The target is an HTH cro/C1-type domain-containing protein from Actinomyces.

Target sequence: MSEGDGAVRSGEFKTWRERLGLTISTMAALLGVSETTVKAWDKGRHRIPVGAAEEVELLRAYTRRCVDAVVDAATQAETPMVLVWHLTEEMPPGPARTLGATWWRAVAAAAQERVSGIAIGYAAELDEVTGSRDRTLSEAIGPSVLPPPK

Starting nanobody, numbered sequentially along the chain: QVQLVESGGGLAKPGGSLRLSCVATGTIFNIYAMGWYRQAPGKDRELVAEISSGGSTNYADSVKGRFTISRDDAKNAVYLQMSDLKSEDTAVYYCNIKRGLRGLEDILYTDYWGQGTRVTVSS

All structures here are computer models, and every effect on binding is predicted from them rather than measured.

## Candidate 1

Do the binder substitutions R102→P and L108→E bring a predicted gain in affinity?

No, they reduce predicted affinity, and the starting design remains the parent sequence. Both lie in CDR3, the third binding loop, where proline restricts the backbone and glutamate puts a charge in place of a hydrophobic side chain. Neither design can be placed reliably on the target, so contacts cannot explain the decline.

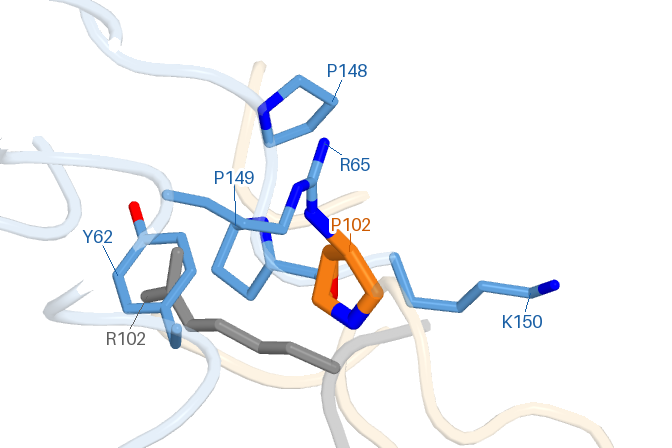
R102→P near target Y62, R65 and P149, with the old binder overlaid on the new pose, the old side chain gray, the new one orange and target residues blue. In every panel, a dashed line is a polar contact in that particular model; the text goes by what most predictions agree on, which may be fewer bonds.

## Candidate 2

Does the variant with N30→K, L101→P and I107→L gain or lose predicted affinity compared with the parent sequence?

It gains predicted affinity and becomes the parent sequence. The binder now settles into a defined position. In CDR3, P101 rests against target L30, E55 and L59, while L107 lies against target Y62, P95 and P149, whose rings offer a natural surface for leucine. K30, in CDR1, makes no lasting contact. The CDR3 pair seems the likelier source of the gain, though no substitution is tested alone.

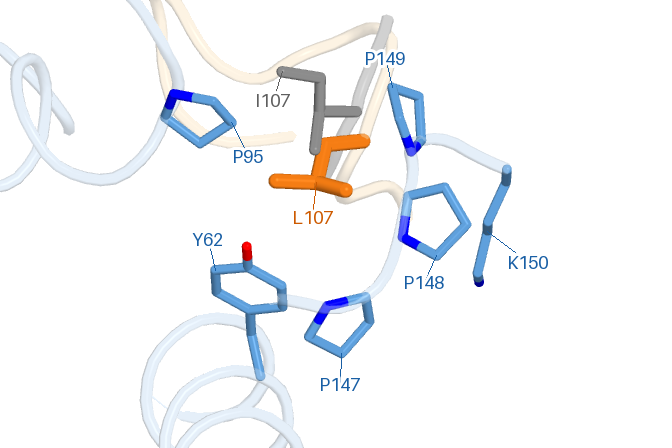
I107→L beside target Y62, P95 and P149.

## Candidate 3

Would Y32→R and T110→I be worth keeping for predicted binding?

Yes, modelled binding improves, and both enter the parent sequence. Binder position 32, in CDR1, has no stable contact before or after. In CDR3, T110 only grazes target L58, whereas I110 packs against it, a sensible hydrophobic pairing. The backbone of binder G100 also gains a hydrogen bond to target E55. These additions may outweigh two losses: binder I28 leaves target P49, and binder Y112 gives up its hydrogen bond to target E54.

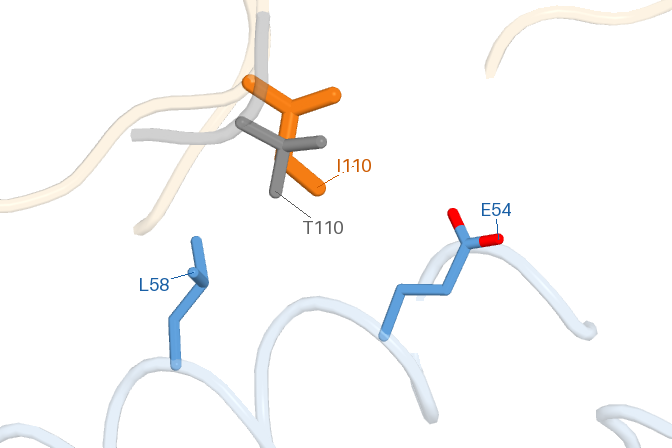
T110→I beside target E54 and L58.

## Candidate 4

What do L107→R and Y109→W do to modelled binding?

They weaken it greatly in the prediction, so the parent sequence stands. The variant has no dependable placement. In the parent, L107 sits among target Y62, P95 and P149, and Y109 just brushes target L58. A charge may be unwelcome in that largely nonpolar patch, although the bulkier tryptophan could also contribute.

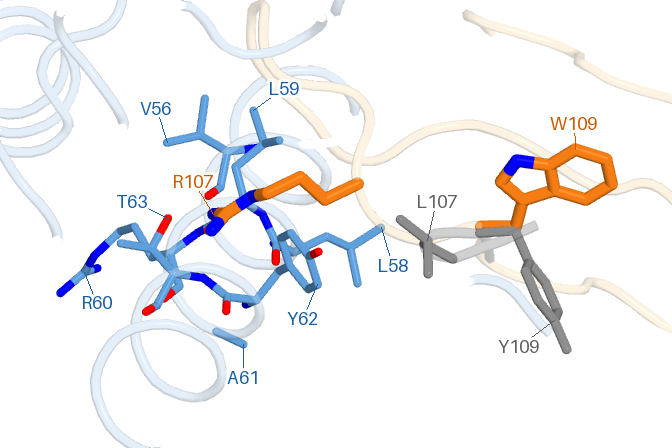
L107→R and Y109→W overlaid on the parent's pose, near target L58, L59 and Y62.

## Candidate 5

Are I31→P, S53→E and G54→D together expected to raise affinity?

Yes, predicted affinity improves, and this variant becomes the parent sequence. Position 31 in CDR1 and positions 53 and 54 in CDR2 make no persistent target contact in either design, so their own contacts do not explain the result. Nearby, however, binder K30 gains a hydrogen bond to the backbone of target G32. Proline may steady CDR1 in a suitable shape, but its effect cannot be separated from that of the acidic pair.

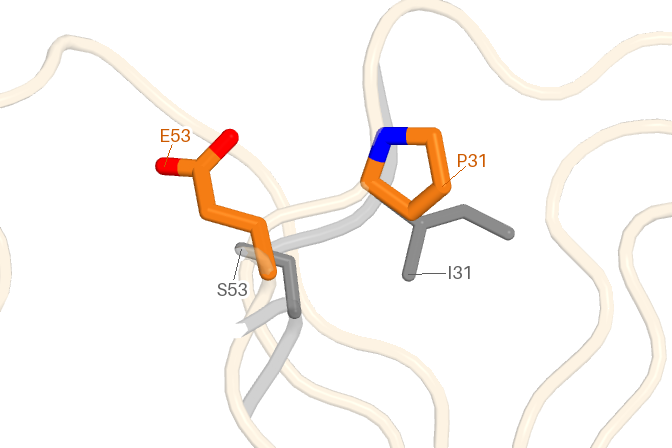
I31→P and S53→E, with no target residue near enough to be drawn.

## Candidate 6

With F29→E, D106→S and Y109→F, does computed affinity rise or fall relative to the parent sequence?

Computed affinity falls steeply, and the variant is dropped. No reliable complex emerges. The parent's F29, in CDR1, nestles among target L31, V33, P49, G51, A52 and E55, while D106 and Y109 only skim target P149 and L58, respectively. F29→E is therefore the leading suspect, since it would put a negative charge in a mostly nonpolar site beside target E55.

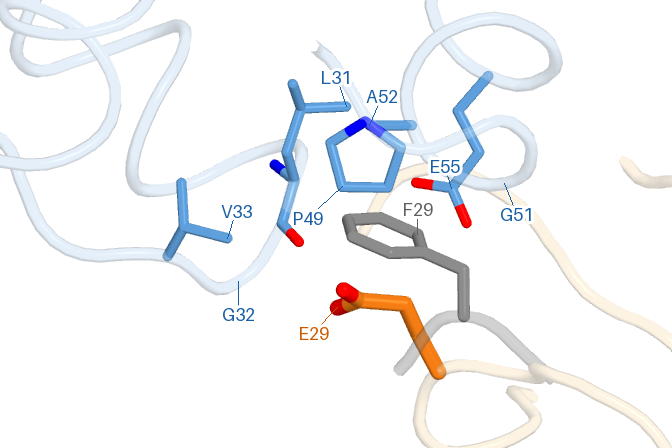
F29→E among target L31, V33, P49 and E55.

## Candidate 7

If P101→V, G103→F and L107→N were adopted, would predicted binding benefit?

No, it is predicted to decline sharply, and the parent sequence is retained. V101 keeps proline's partners and adds target L58. F103 reaches target L30, T98 and L99, where glycine scarcely met T98. N107 trades packing on target Y62, P95 and P149 for a hydrogen bond to the backbone of target K150.

The binder also shifts: its L104 moves from target P95 and T98 to P149, and its K30 loses the bond to target G32. The new contacts apparently fail to repay those displaced.

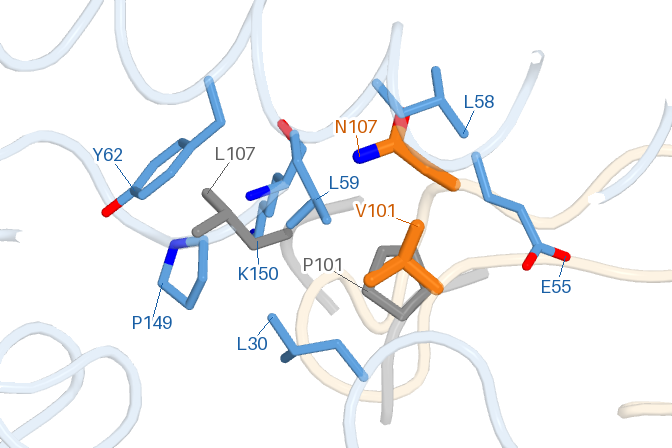
P101→V and L107→N with target L30, L59, Y62 and K150.

## Candidate 8

How do F29→W, R99→K and R102→M affect predicted binding?

They weaken predicted binding and are not kept. W29 retains most of phenylalanine's partners but misses target P49. K99, in CDR3, preserves the salt bridges to target E54 and E55 and the hydrogen bond to the backbone of target G51. M102 holds its backbone bond and packing with target L30 but loses L31 and G32. Thinner packing at binder positions 29 and 102 may explain the decline, even though binder I110 gains contact with target E54.

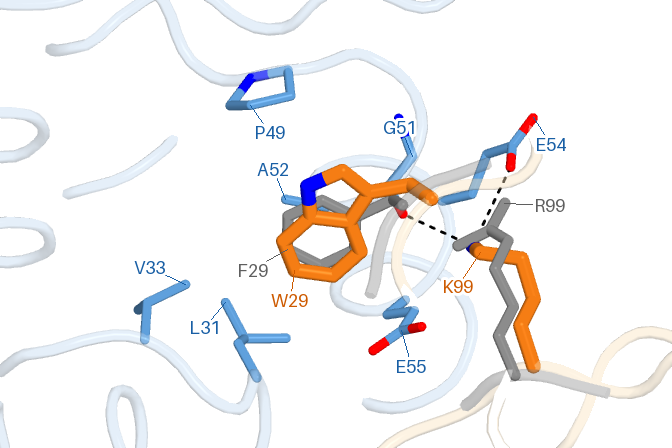
F29→W and R99→K with target P49, G51, E54 and E55.

## Candidate 9

Is the combination of G100→L, D106→N and L107→F predicted to increase affinity?

No, it greatly reduces predicted affinity, leaving the parent sequence in place. The variant's position on the target is uncertain. In the parent, G100 bonds through its backbone to target E55, D106 hardly meets target P149, and L107 fits against target Y62, P95 and P149. Larger side chains at binder positions 100 and 107 may crowd the interface or reshape the loop.

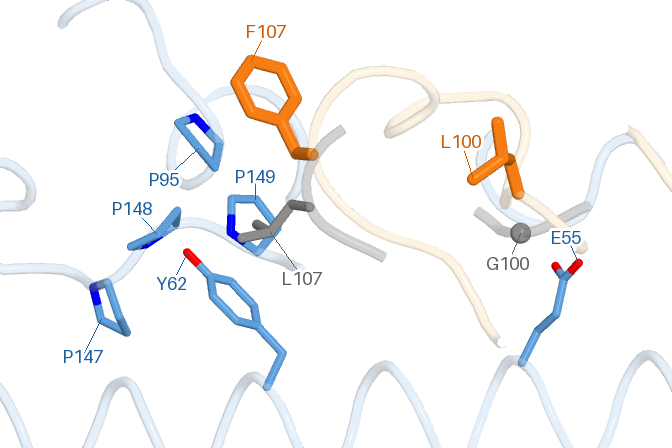
L107→F and G100→L with target E55, Y62, P95 and P149.

## Candidate 10

Is the variant with R102→S, G103→S and I110→L expected to gain or lose affinity?

It is expected to lose a great deal and is set aside. No trustworthy placement is found. The parent's R102 lies along target L30, L31 and G32, a stretch that serine is probably too short to cover. Binder G103 lightly touches target T98 and binder I110 packs against target L58, so reduced flexibility or altered branching could matter too.

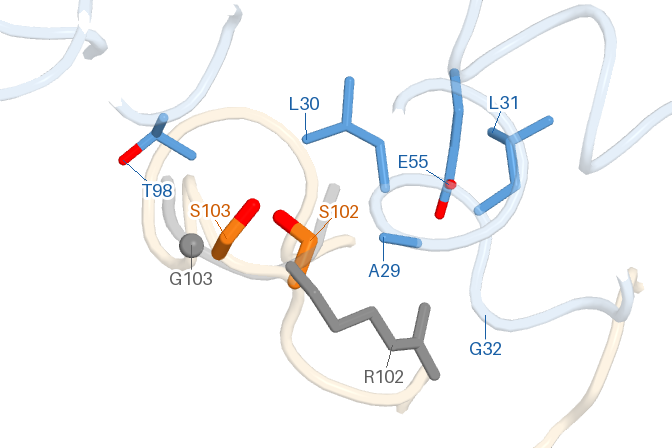
R102→S and G103→S near target L30, L31, G32 and T98.

## Candidate 11

Are P101→L, R102→T and Y109→P worth adopting for modelled binding?

No, modelled binding declines, and the parent sequence stays. L101 meets the same target residues as proline. T102 keeps its contacts with target L30 and adds a hydrogen bond to the backbone of target A29, but loses L31 and G32. P109 gives up tyrosine's faint touch on target L58. The binder shifts, losing its G100 bond to target E55 and its L108 packing on target L59. Removing one proline and adding another plausibly changes the loop's shape.

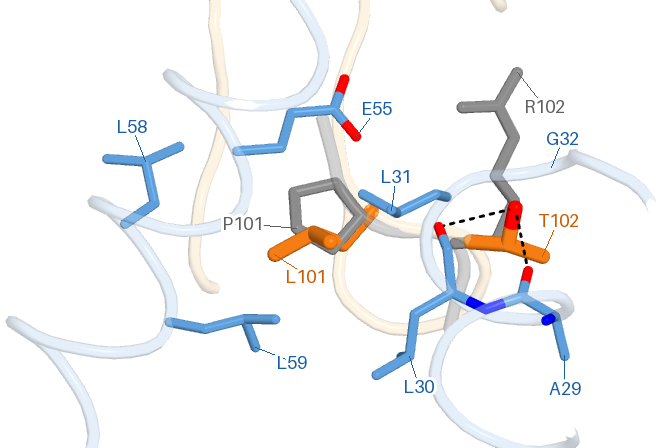
R102→T and P101→L with target A29, L30, E55 and L59.

## Candidate 12

What happens to computed binding with G100→S, G103→A and L104→F?

Computed binding becomes much weaker, and none is carried forward. The variant lacks a well-defined bound position. In the parent, L104 packs against target P95, T98 and L99, while G100 bonds to target E55 and G103 grazes T98. Glycine allows backbone turns that other residues resist, so replacing both may distort CDR3. The rigid phenyl ring may also fit less well than leucine.

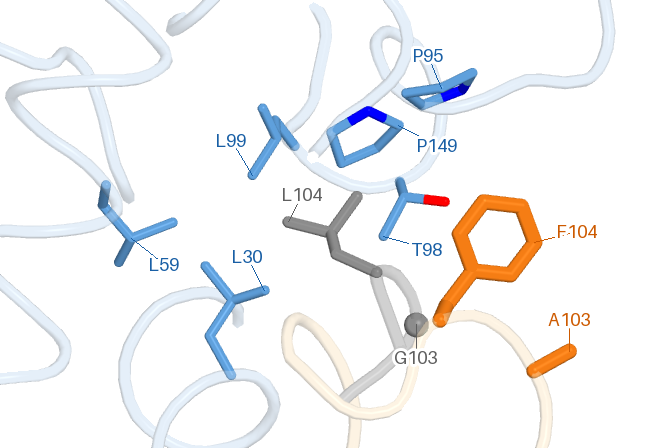
L104→F and G103→A near target P95, T98 and L99.

## Candidate 13

Do K30→R, L108→I and I110→Y raise predicted affinity?

No, predicted affinity drops markedly, and the parent sequence is kept. R30 preserves lysine's contacts with target G32. I108 still touches target L59 and Y62 and adds L58. Y110 stays on target L58 and adds packing on target E54 and a hydrogen bond to its backbone. These contacts do not account for the loss, a reminder that more contacts need not mean a better fit.

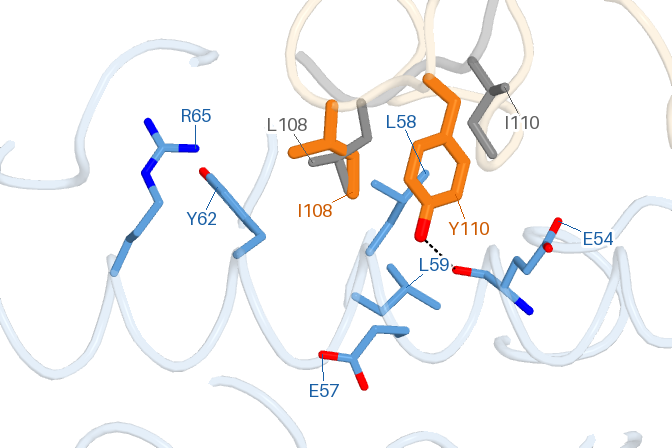
L108→I and I110→Y with target E54, L58, L59 and Y62.

## Candidate 14

Compared with the parent sequence, does the variant with K30→W, L107→I and L108→K gain or lose modelled affinity?

It loses heavily in the model and is discarded. It cannot be positioned with confidence. Tryptophan lacks the flexible, amine-tipped chain of K30, which bonds to target G32. Isoleucine changes the shape presented to target Y62, P95 and P149, and K108 brings a charge where leucine lies on target L59 and Y62. Any of these could contribute.

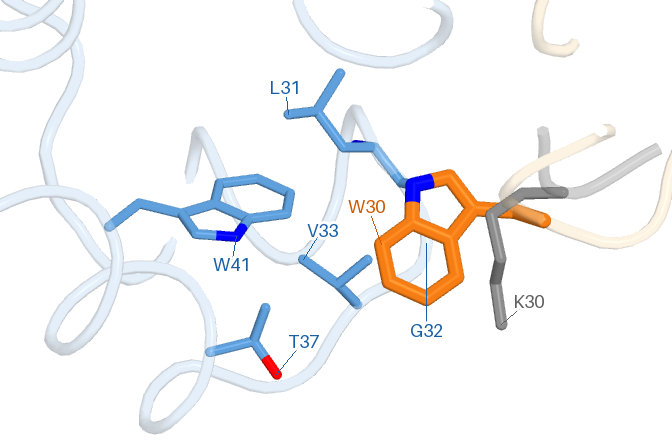
K30→W overlaid on the parent's pose, near target G32, V33 and W41.

## Candidate 15

Would P101→D, L104→A and Y109→F be worth retaining, judging by predicted binding?

No, predicted binding deteriorates badly, so the parent sequence holds. No convincing complex forms in the model. Aspartate would place a negative charge where P101 meets target L30, L59 and the acidic E55. Alanine would shorten the side chain that reaches target P95, T98 and L99. Both seem likelier causes than the change at binder Y109, which only brushes target L58.

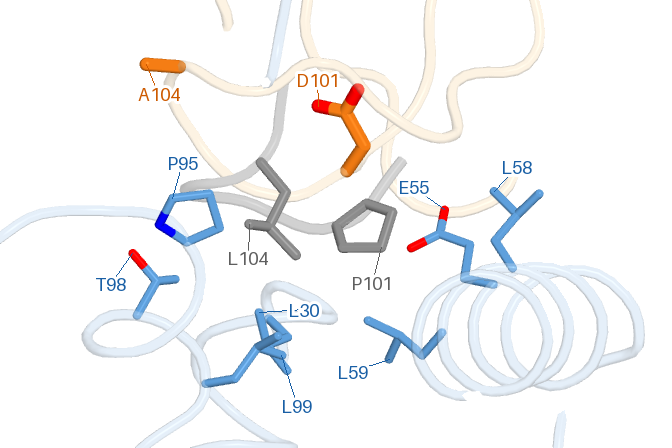
L104→A and P101→D overlaid on the parent's pose, near target L30, E55, P95 and L99.

## Candidate 16

What effect are G100→L, L107→M and I110→A expected to have on binding?

They are expected to weaken it severely and are not adopted. L100 packs against target E55 but lacks glycine's backbone bond to it. M107 leaves the patch around target Y62 for A29, L30 and T98, and A110 no longer holds target L58. As the binder shifts, its F29 loses target E55, and its K30 and R99 lose their bonds to target G32 and G51, respectively. Changes within CDR3 thus appear to disturb CDR1 as well.

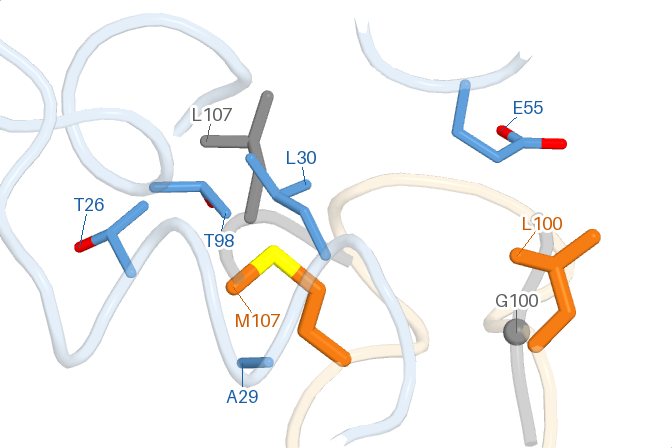
L107→M and G100→L near target A29, L30, E55 and T98, with the old binder overlaid on the new pose.

## Candidate 17

Do F29→Y, G100→S and L104→S amount to a computed gain in affinity?

No, computed affinity is far lower, and the parent sequence is unchanged. The variant finds no reliable position. Each substitution adds a hydroxyl: in the mostly nonpolar site around target V33 and P49, at the backbone contact with target E55, and in place of leucine's packing on target P95, T98 and L99. Burying polar groups without partners is costly, which may be the trouble here.

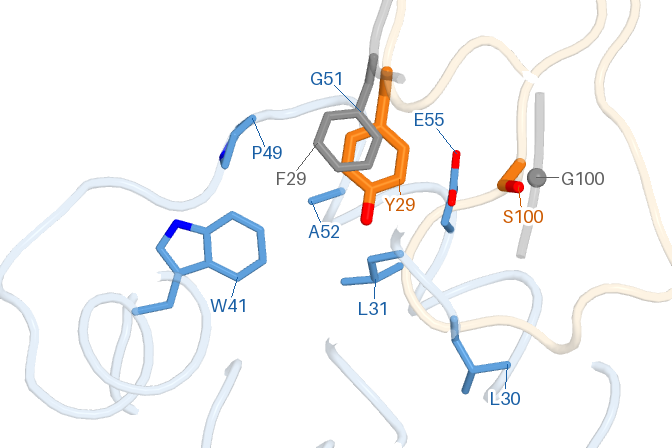
F29→Y and G100→S overlaid on the parent's pose, near target L31, P49 and E55.

## Candidate 18

Does the variant with R99→N and R102→E gain or lose predicted affinity?

It loses predicted affinity by a wide margin and is not kept. Its placement is unresolved. Neutral asparagine cannot reproduce the salt bridges from binder R99 to target E54 and E55, and glutamate replaces the arginine lying along target L30, L31 and G32. A more negative CDR3 probably suits this acidic helix poorly.

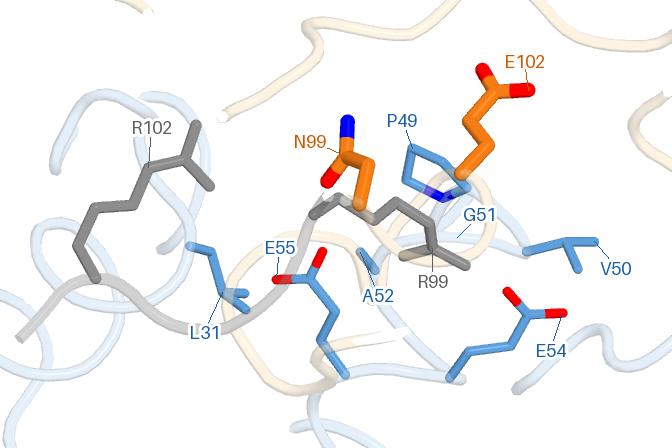
R102→E and R99→N overlaid on the parent's pose, near target L31, G51, E54 and E55.

## What the target favors

The best design is candidate 5, which is predicted to bind far better than the start, although its modelled interface carries only moderate confidence. It combines N30→K, I31→P, Y32→R, S53→E, G54→D, L101→P, I107→L and T110→I.

Final sequence: QVQLVESGGGLAKPGGSLRLSCVATGTIFKPRAMGWYRQAPGKDRELVAEISEDGSTNYADSVKGRFTISRDDAKNAVYLQMSDLKSEDTAVYYCNIKRGPRGLEDLLYIDYWGQGTRVTVSS

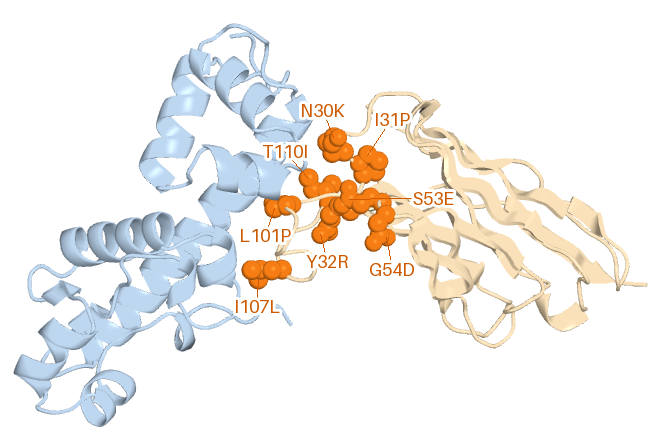
The whole final complex, with the target pale blue, the binder pale orange and side chains that differ from the start as orange spheres.

The predictions favor an interface carried by CDR3 with help from CDR1. Because substitutions always come in groups, the preference at any one position is an inference.

In CDR1, the models favor phenylalanine at 29 for the site around target L31, V33 and P49, with K30 bonding to the backbone of target G32. In CDR3, they favor a positive charge at 99 facing target E54 and E55, glycine at 100, proline at 101, and a long arginine at 102 along target L30 to G32. Aliphatic side chains complete the surface: L104 on target P95, T98 and L99; L107 on target Y62, P95 and P149; L108 on target L59 and Y62; and I110 on target L58.

The predictions disfavor variants that put charged or polar groups at these hydrophobic positions, replace binder G100 or G103, or strip positive charge from binder positions 99 and 102. Extra bulk and new contacts are no assurance of better predicted binding, especially when they displace contacts the loops already make.